The starting design was a 94-residue minibinder modelled against a nuclear transport factor 2 family protein from Pseudomonadota. All structures and binding effects described here are computational predictions, not measurements.

Target sequence: MNQKLELLKAYTQAWNDHDLDAIMSMMTNDCVFYAIAGNEVVGTTHQGHEKVRVAFESAWKNFPDAAWLDGDFYMLDANHAVSTSRFKGTDLNGGKHEALMVDLFTFEGDKIAIKNAFRKNRPPVTSGE

Starting binder sequence: SEEEMKEELRKKLLNNVKDRRTSEEYKKALENVKDEEEKRAIIRFLEGLQEALEDPGISLEQVKTLLRFYILFIKRFDLEMSDELKSLEKKFLS

Modelled complex:
Amino acid sequence: MNQKLELLKAYTQAWNDHDLDAIMSMMTNDCVFYAIAGNEVVGTTHQGHEKVRVAFESAWKNFPDAAWLDGDFYMLDANHAVSTSRFKGTDLNGGKHEALMVDLFTFEGDKIAIKNAFRKNRPPVTSGE
Amino acid sequence: SEEEMKEELRKKLLNNVKDRRTSEEYKKALENVKDEEEKRAIIRFLEGLQEALEDPGISLEQVKTLLRFYILFIKRFDLEMSDELKSLEKKFLS
Repeated sequence: MNQKLELLKAYTQAWNDHDLDAIMSMMTNDCVFYAIAGNEVVGTTHQGHEKVRVAFESAWKNFPDAAWLDGDFYMLDANHAVSTSRFKGTDLNGGKHEALMVDLFTFEGDKIAIKNAFRKNRPPVTSGE
Repeated sequence: SEEEMKEELRKKLLNNVKDRRTSEEYKKALENVKDEEEKRAIIRFLEGLQEALEDPGISLEQVKTLLRFYILFIKRFDLEMSDELKSLEKKFLS
């Protein structure tokens, strides 16, 4: 029953370990990552294992000390889950950032097929600022 | 048009989420959740949904995703499905 909750806990630990190989091993080959940006009409979509890998790697490029703390998880049904966590990171100019994250997961079998990421208290991203 | 469909769904879903978060039904459902981690995640989930829905830049596909997860949430906790929410489910989640 809790196999997928244990997967999400391991997934979050892999993020905190900066272990991209472990993260991607938990994703399906045709996985999709939706990063919701406030000012974009469609949002940012990364489709496929390799494009998702590149998108995930960028978090550490921009925040070398990125951490996702205080994770809470629950299943909505057999194949859908919610996680919440508190992101903390220091940008390359020394600016401190903190955000409340809400992530929606869709599973296929025992792997993550879709992740939708939402942020609280972050200003909307403005295209072409 | 797709933008008109998206705005209809966004506004109606937003109002439902806002009303839900302040309802006595929801407050009582929260009190019955034993796990404090689950309780916090539920509160943050609805708060995050509201914040996302307040952005008119959200896409139709993303609002449909929020509707899907919201309805799963409602079913998971035996909350009331209003006639309007049932209509949204039928129209947008075929």

The binder laid its third and fourth helices across the target's strands. From helix 3, Glu38, Ala41 and Ile42 met target Tyr74, Phe45 rested on target Val82 and Leu104, and Arg40 and Arg44 formed salt bridges with target Asp72. From helix 4, Phe69, Leu72, Phe73 and Arg76 gathered around target Leu76, while Leu66 lay against target Phe118.

## Design 1: p.Arg20Gln

Relative to the starting design, p.Arg20Gln neither raised nor lowered predicted affinity appreciably. This position lay in binder helix 1, where neither arginine nor glutamine kept any steady contact with the target, so the positive charge probably contributed little. The starting sequence remained the working design.

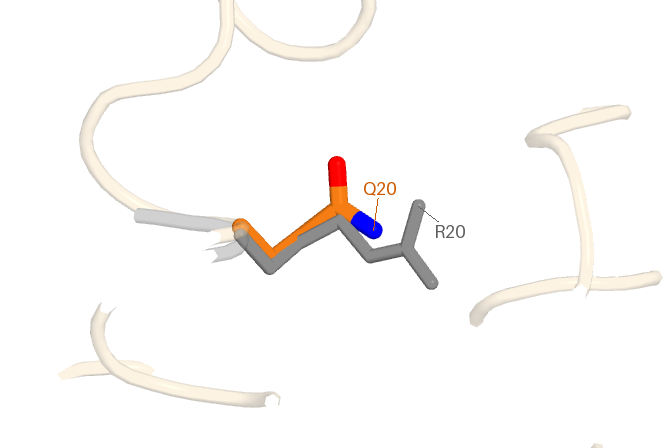
Close-up of p.Arg20Gln, with the old side chain gray and the new one orange; target residues, blue in close-ups, are too distant to be drawn. These views use one predicted model apiece and draw its polar contacts as dashes; the description keeps to bonds found in a majority of the models.

## Design 2: p.Ala41Tyr

The p.Ala41Tyr variant was predicted to associate far less readily than the working design and was set aside. In helix 3, the alanine's methyl group had fitted against target Asp72 and Tyr74. The variant could not be placed reliably on the target, suggesting that this spot had no room for an aromatic ring.

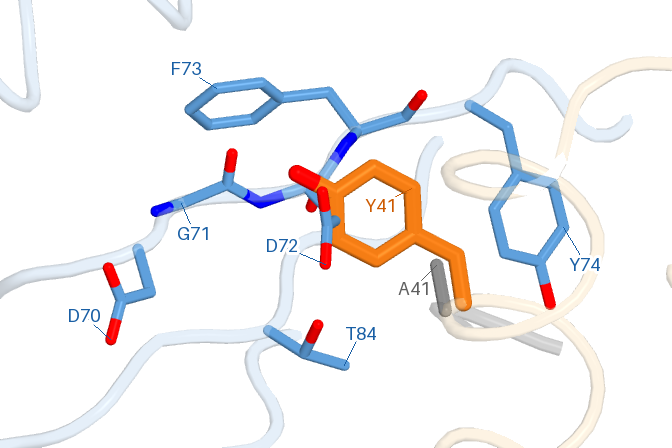
The p.Ala41Tyr variant overlaid on the working design's pose, near target Asp72, Tyr74 and Thr84.

## Design 3: p.Leu72His

After p.Leu72His, modelled binding deteriorated sharply, and leucine was kept. This helix 4 residue had rested against target Leu76 and His80, whereas the histidine variant yielded no dependable complex. A flat, polar imidazole was plausibly a poor substitute for a branched hydrocarbon beside the target's leucine.

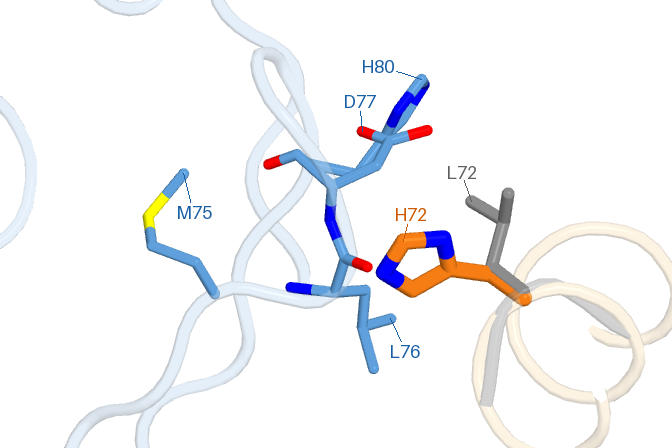
The p.Leu72His variant superposed on the working design, beside target Leu76, Asp77 and His80.

## Design 4: p.Phe69Tyr

The predicted effect of p.Phe69Tyr was much weaker binding, so the mutation was dropped. The phenylalanine in helix 4 had nestled among target Leu76, His80 and Leu104; with tyrosine, the binder's placement became uncertain. Tyrosine adds only a hydroxyl, which may have been crowded or buried without a hydrogen-bond partner.

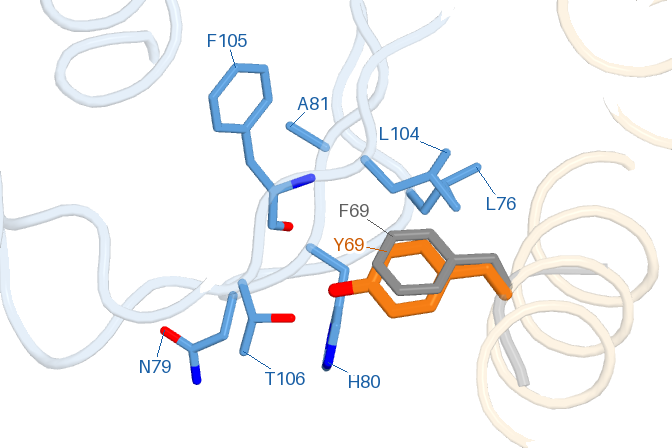
The p.Phe69Tyr variant laid onto the working design's pose, among target Leu76, His80 and Leu104.

## Design 5: p.Phe73Pro

Carrying p.Phe73Pro, the binder was predicted to bind far worse than the working design, which stayed unchanged. The phenylalanine had covered target Leu76, and no convincing arrangement emerged with proline. Besides removing the ring, proline takes away a backbone hydrogen-bond donor and may have distorted helix 4.

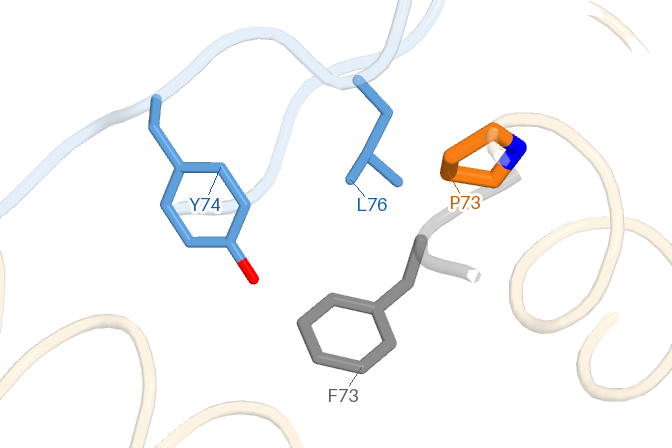
The p.Phe73Pro variant overlaid on the working design, with target Tyr74 and Leu76.

## Design 6: p.Gln62Ile

Once the binder acquired p.Gln62Ile, the complex was expected to be much less stable, and glutamine was retained. It had leaned on target Ile36 from helix 4, but the variant had no well-defined position on the target. That contact did not explain the loss, since two isoleucines would ordinarily be compatible neighbours.

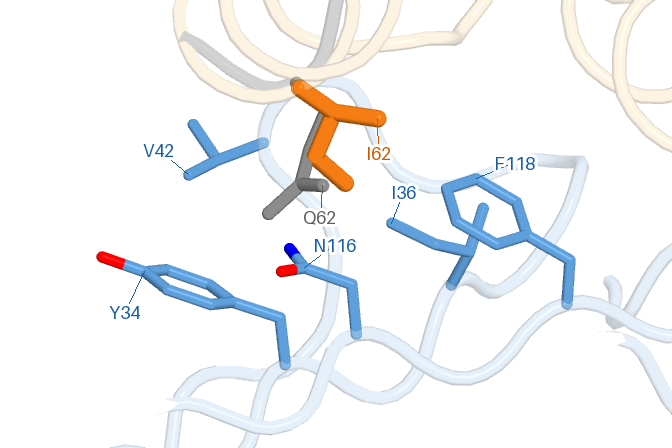
The p.Gln62Ile variant set in the working design's pose, near target Tyr34, Ile36 and Phe118.

## Design 7: p.Ile58Tyr

Relative to the working design, p.Ile58Tyr raised predicted affinity greatly. The isoleucine, in a binder loop, had made no lasting contact. Tyrosine reached target Ile36, Ala37 and Phe118 and hydrogen-bonded to the backbone of target Arg119. Its broad ring and polar tip probably turned the loop into an additional anchor.

Elsewhere, binder Arg44 gained packing against target Asp72 and a hydrogen bond to target Thr84, and binder Phe45 reached target Val102. Binder Glu37 also no longer sat close to the like charge of target Asp72. This variant became the working design.

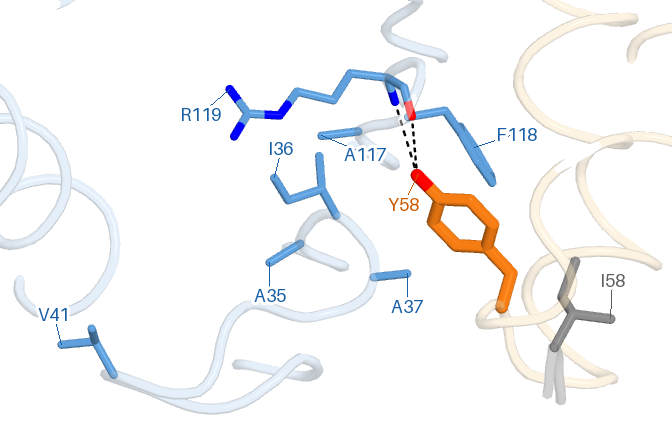
Close-up of p.Ile58Tyr with target Ile36, Ala37, Phe118 and Arg119.

## Design 8: p.Glu47Met

The p.Glu47Met variant was computed to associate far less readily than the working design and was not kept. The helix 3 glutamate had lain against target Leu100, and the methionine variant could not be positioned with confidence. Methionine should suit a leucine neighbour, so packing offered no explanation. Charge may have mattered, as the glutamate had paired with target Lys120 in the starting design.

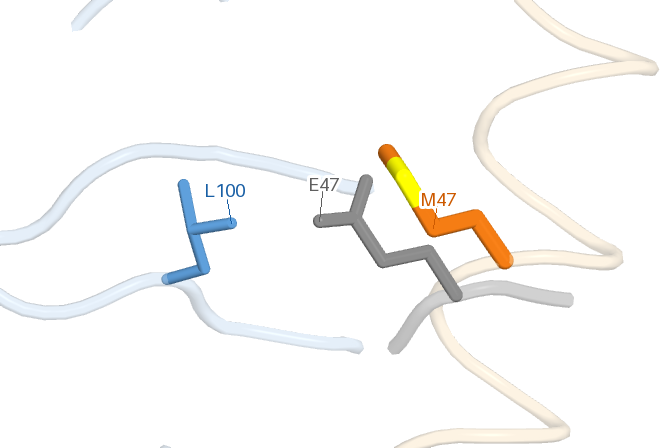
Close-up of p.Glu47Met beside target Leu100.

## Design 9: p.Gly57Met

Predicted binding after p.Gly57Met remained comparable, and glycine stayed. This loop residue had only grazed target Ala37, while methionine brushed target Ala37, Gly38 and Asn121. The longer side chain apparently found room but no snug place to settle.

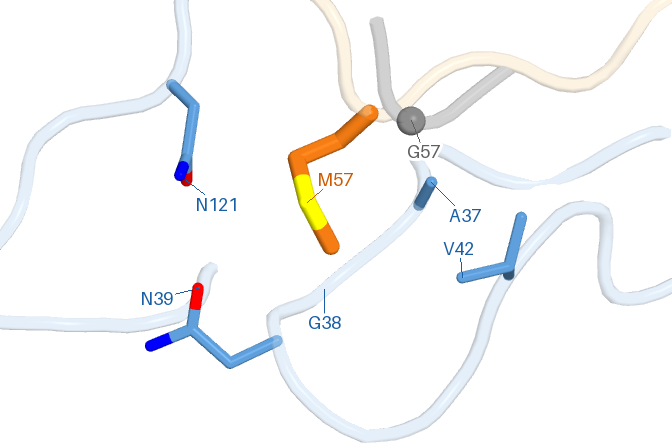
Close-up of p.Gly57Met with target Ala37, Gly38 and Asn121.

## Design 10: p.Gly48Met

The computed effect of p.Gly48Met was far weaker binding, and the mutation was discarded. The helix 3 glycine had made only glancing contact with target Leu100 and Val102. Methionine pressed against target Val102, Phe118, Arg119 and Lys120, and binder Leu72 gained contact with target Asp77.

However, binder Arg44 lost its hydrogen bond to the backbone of target Asp70 and its packing against target Asp72, while binder Phe45 parted from target Val102. The added bulk may have levered helix 3 away from more valuable interactions.

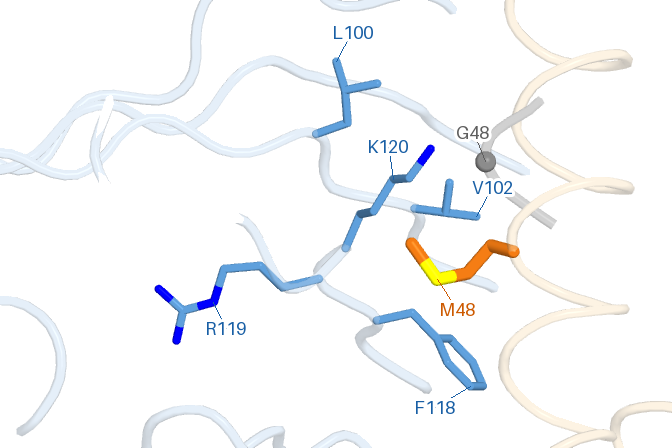
Close-up of p.Gly48Met among target Leu100, Val102, Phe118, Arg119 and Lys120.

## Design 11: p.Gln62Gly

With p.Gln62Gly, the binder was expected to bind far worse than the working design, so glutamine again stayed. By now it hydrogen-bonded to the backbone of target Ala35 and lay against target Phe118. The glycine variant gave no trustworthy complex. Neither glycine nor the earlier isoleucine can form side-chain hydrogen bonds, a possible common cause, although this bond was not seen in the starting design.

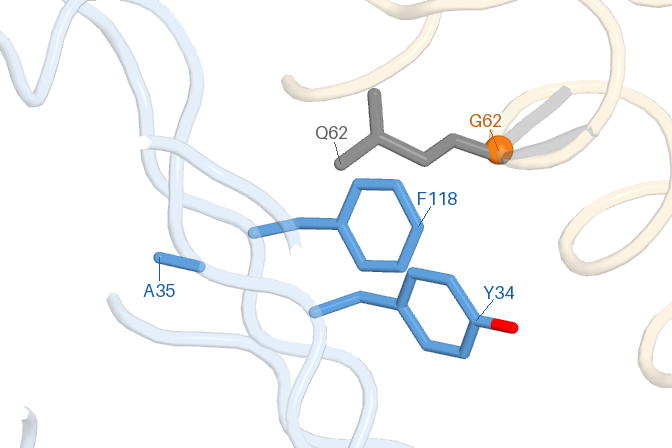
The p.Gln62Gly variant superposed on the working design, near target Tyr34, Ala35 and Phe118.

## Design 12: p.Phe69Ser

With p.Phe69Ser introduced, the modelled complex was much less stable, and phenylalanine was retained. Its ring had contacted target Leu76, His80, Leu104 and Phe105, whereas the serine variant had no reliable binding geometry. A small polar residue probably left this largely hydrophobic site unfilled. Together with the tyrosine result, this suggested a need for a closely fitting nonpolar group.

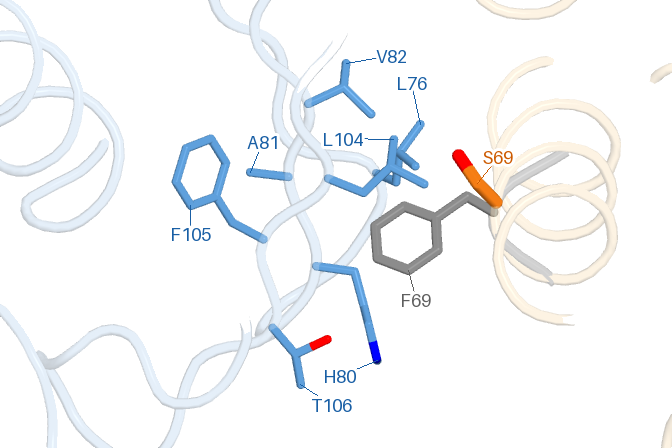
The p.Phe69Ser variant laid onto the working design's pose, among target Leu76, His80, Leu104 and Phe105.

## Design 13: p.Glu37Tyr

Compared with the working design, p.Glu37Tyr lowered predicted affinity greatly and was not carried forward. The helix 3 glutamate had only skimmed target Asp72, yet tyrosine left the binder's placement unresolved. So faint a contact did not account for the size of the loss.

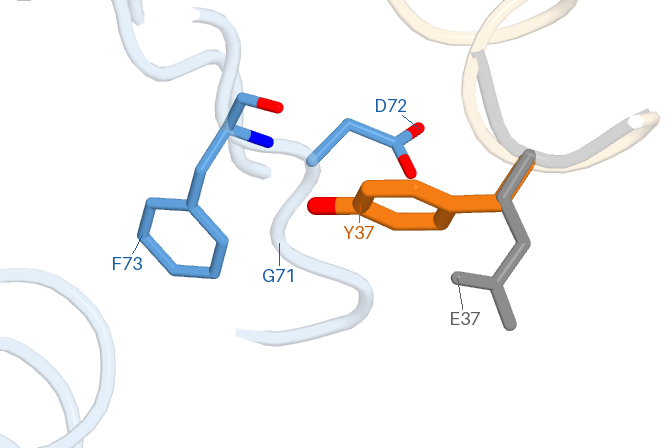
The p.Glu37Tyr variant overlaid on the working design, beside target Gly71, Asp72 and Phe73.

## Design 14: p.Glu38Tyr

The p.Glu38Tyr variant was predicted to associate much less readily than the working design and was dropped. The glutamate in helix 3 had rested on target Tyr74, and no credible complex emerged after its replacement. Although two tyrosines can stack, a rigid ring may not have fitted where the flexible, charged side chain did.

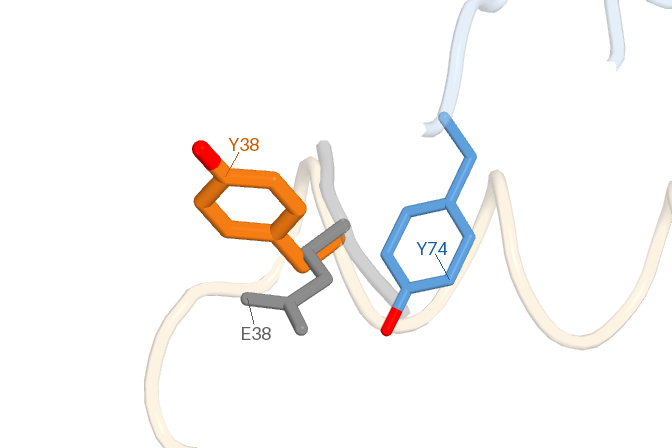
The p.Glu38Tyr variant set in the working design's pose, next to target Tyr74.

## Design 15: p.Tyr58Met

Modelled binding deteriorated after p.Tyr58Met, so the loop kept its tyrosine. Methionine still met target Phe118 but lacked the contacts with target Ile36 and Ala37 and the hydrogen bond to the target's Arg119 backbone. Binder Arg44 also lost its hydrogen bond to target Thr84. As with the original isoleucine, hydrophobicity alone seemed unable to match a ring bearing a hydroxyl.

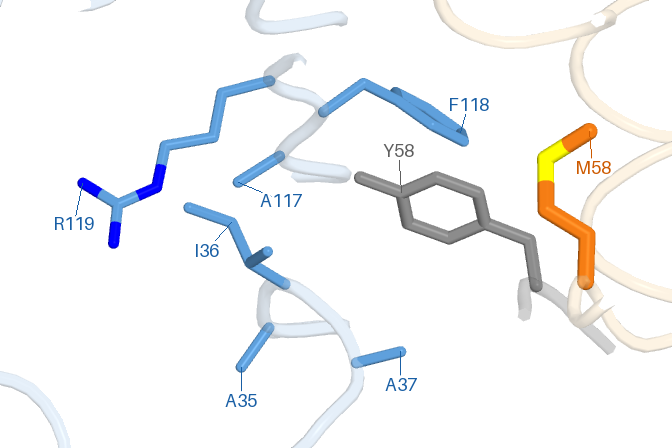
Close-up of p.Tyr58Met with target Ile36, Ala37, Phe118 and Arg119.

## Design 16: p.Ala52Ile

When the binder acquired p.Ala52Ile, the complex was predicted to be more stable. The helix 3 alanine had reached only target Phe118, whereas isoleucine engaged target Val102, Phe118, Arg119 and Lys120. The larger nonpolar side chain probably filled space that alanine had left open.

Binder Glu51 also gained contact with target Leu100, although binder Tyr58 left target Ile36 and binder Gln62 lost its hydrogen bond to the backbone of target Ala35. The mutation joined p.Ile58Tyr in the working design.

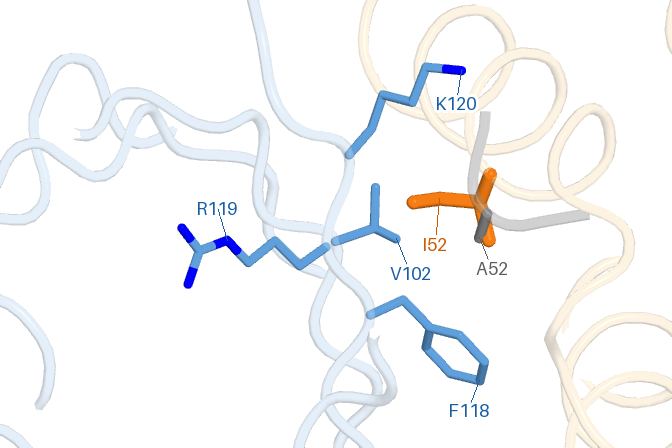
Close-up of p.Ala52Ile among target Val102, Phe118, Arg119 and Lys120.

## Design 17: p.Phe77Val

The expected effect of p.Phe77Val was binding neither clearly stronger nor weaker, and phenylalanine stayed. Its ring, in helix 4, had only brushed target Tyr74 in the working design, while valine sat more fully against it. This position apparently contributed little with either nonpolar residue.

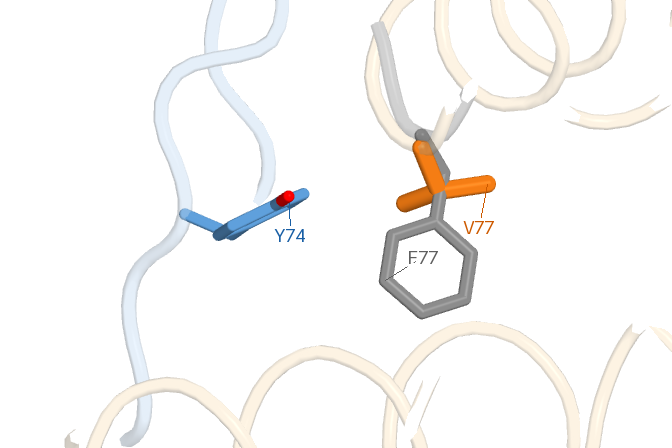
Close-up of p.Phe77Val beside target Tyr74.

## Design 18: p.Leu49Tyr

Carrying p.Leu49Tyr, the binder was predicted to bind much like the working design, and the mutation was not adopted. The helix 3 leucine had no persistent contact with the target, whereas tyrosine reached target Val102. The ring seemed to be accommodated, but the extra contact brought no evident benefit.

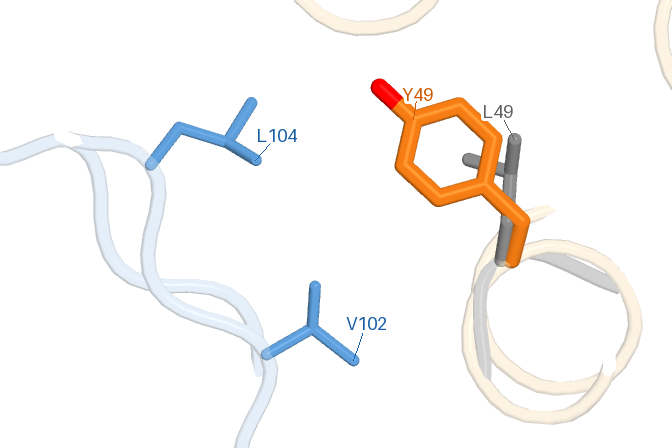
Close-up of p.Leu49Tyr with target Val102 and Leu104.

## The resulting binder

The best design overall was design 16, which combined p.Ala52Ile with p.Ile58Tyr. It was predicted to bind far better than the starting design, and its interface was modelled with confidence.

Final binder sequence: SEEEMKEELRKKLLNNVKDRRTSEEYKKALENVKDEEEKRAIIRFLEGLQEILEDPGYSLEQVKTLLRFYILFIKRFDLEMSDELKSLEKKFLS

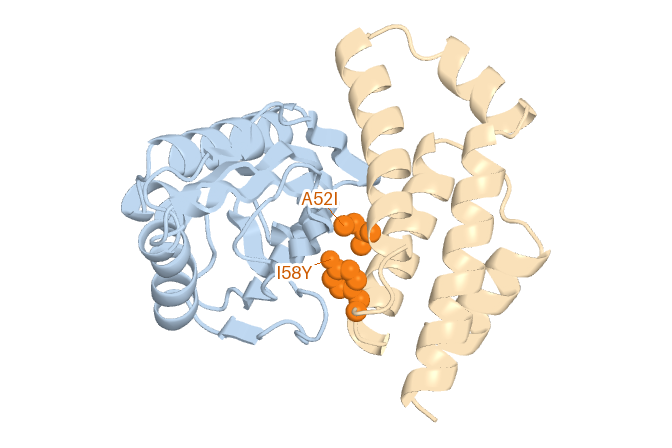
The whole final complex, with the target pale blue, the binder pale orange and the side chains from p.Ala52Ile and p.Ile58Tyr as orange spheres.

## What the predictions favored

The predictions favored a binder covering two largely hydrophobic regions of the target. Around target Tyr74, Leu76 and His80, they preferred nonpolar Phe69, Leu72 and Phe73 on binder helix 4. Around target Phe118, they preferred isoleucine to alanine at binder position 52, and a tyrosine at 58 that could both pack and hydrogen-bond to the target backbone. Nearby, binder Gln62 outperformed isoleucine and glycine. Binder Ile42, Phe45 and Leu66 supplied further packing, and Arg40 and Arg44 paired with target Asp72, although none of these five was varied.

The predictions disfavored bulk at binder Ala41 and Gly48, polar replacements at 69 and 72, and proline at 73. They also favored keeping binder glutamates 37, 38 and 47 over the large uncharged residues tried; Glu37 formed a salt bridge with target Lys9 in the final model. Extra contact alone was not enough: larger side chains appeared to help only where they fitted closely while leaving most of the existing interface in place.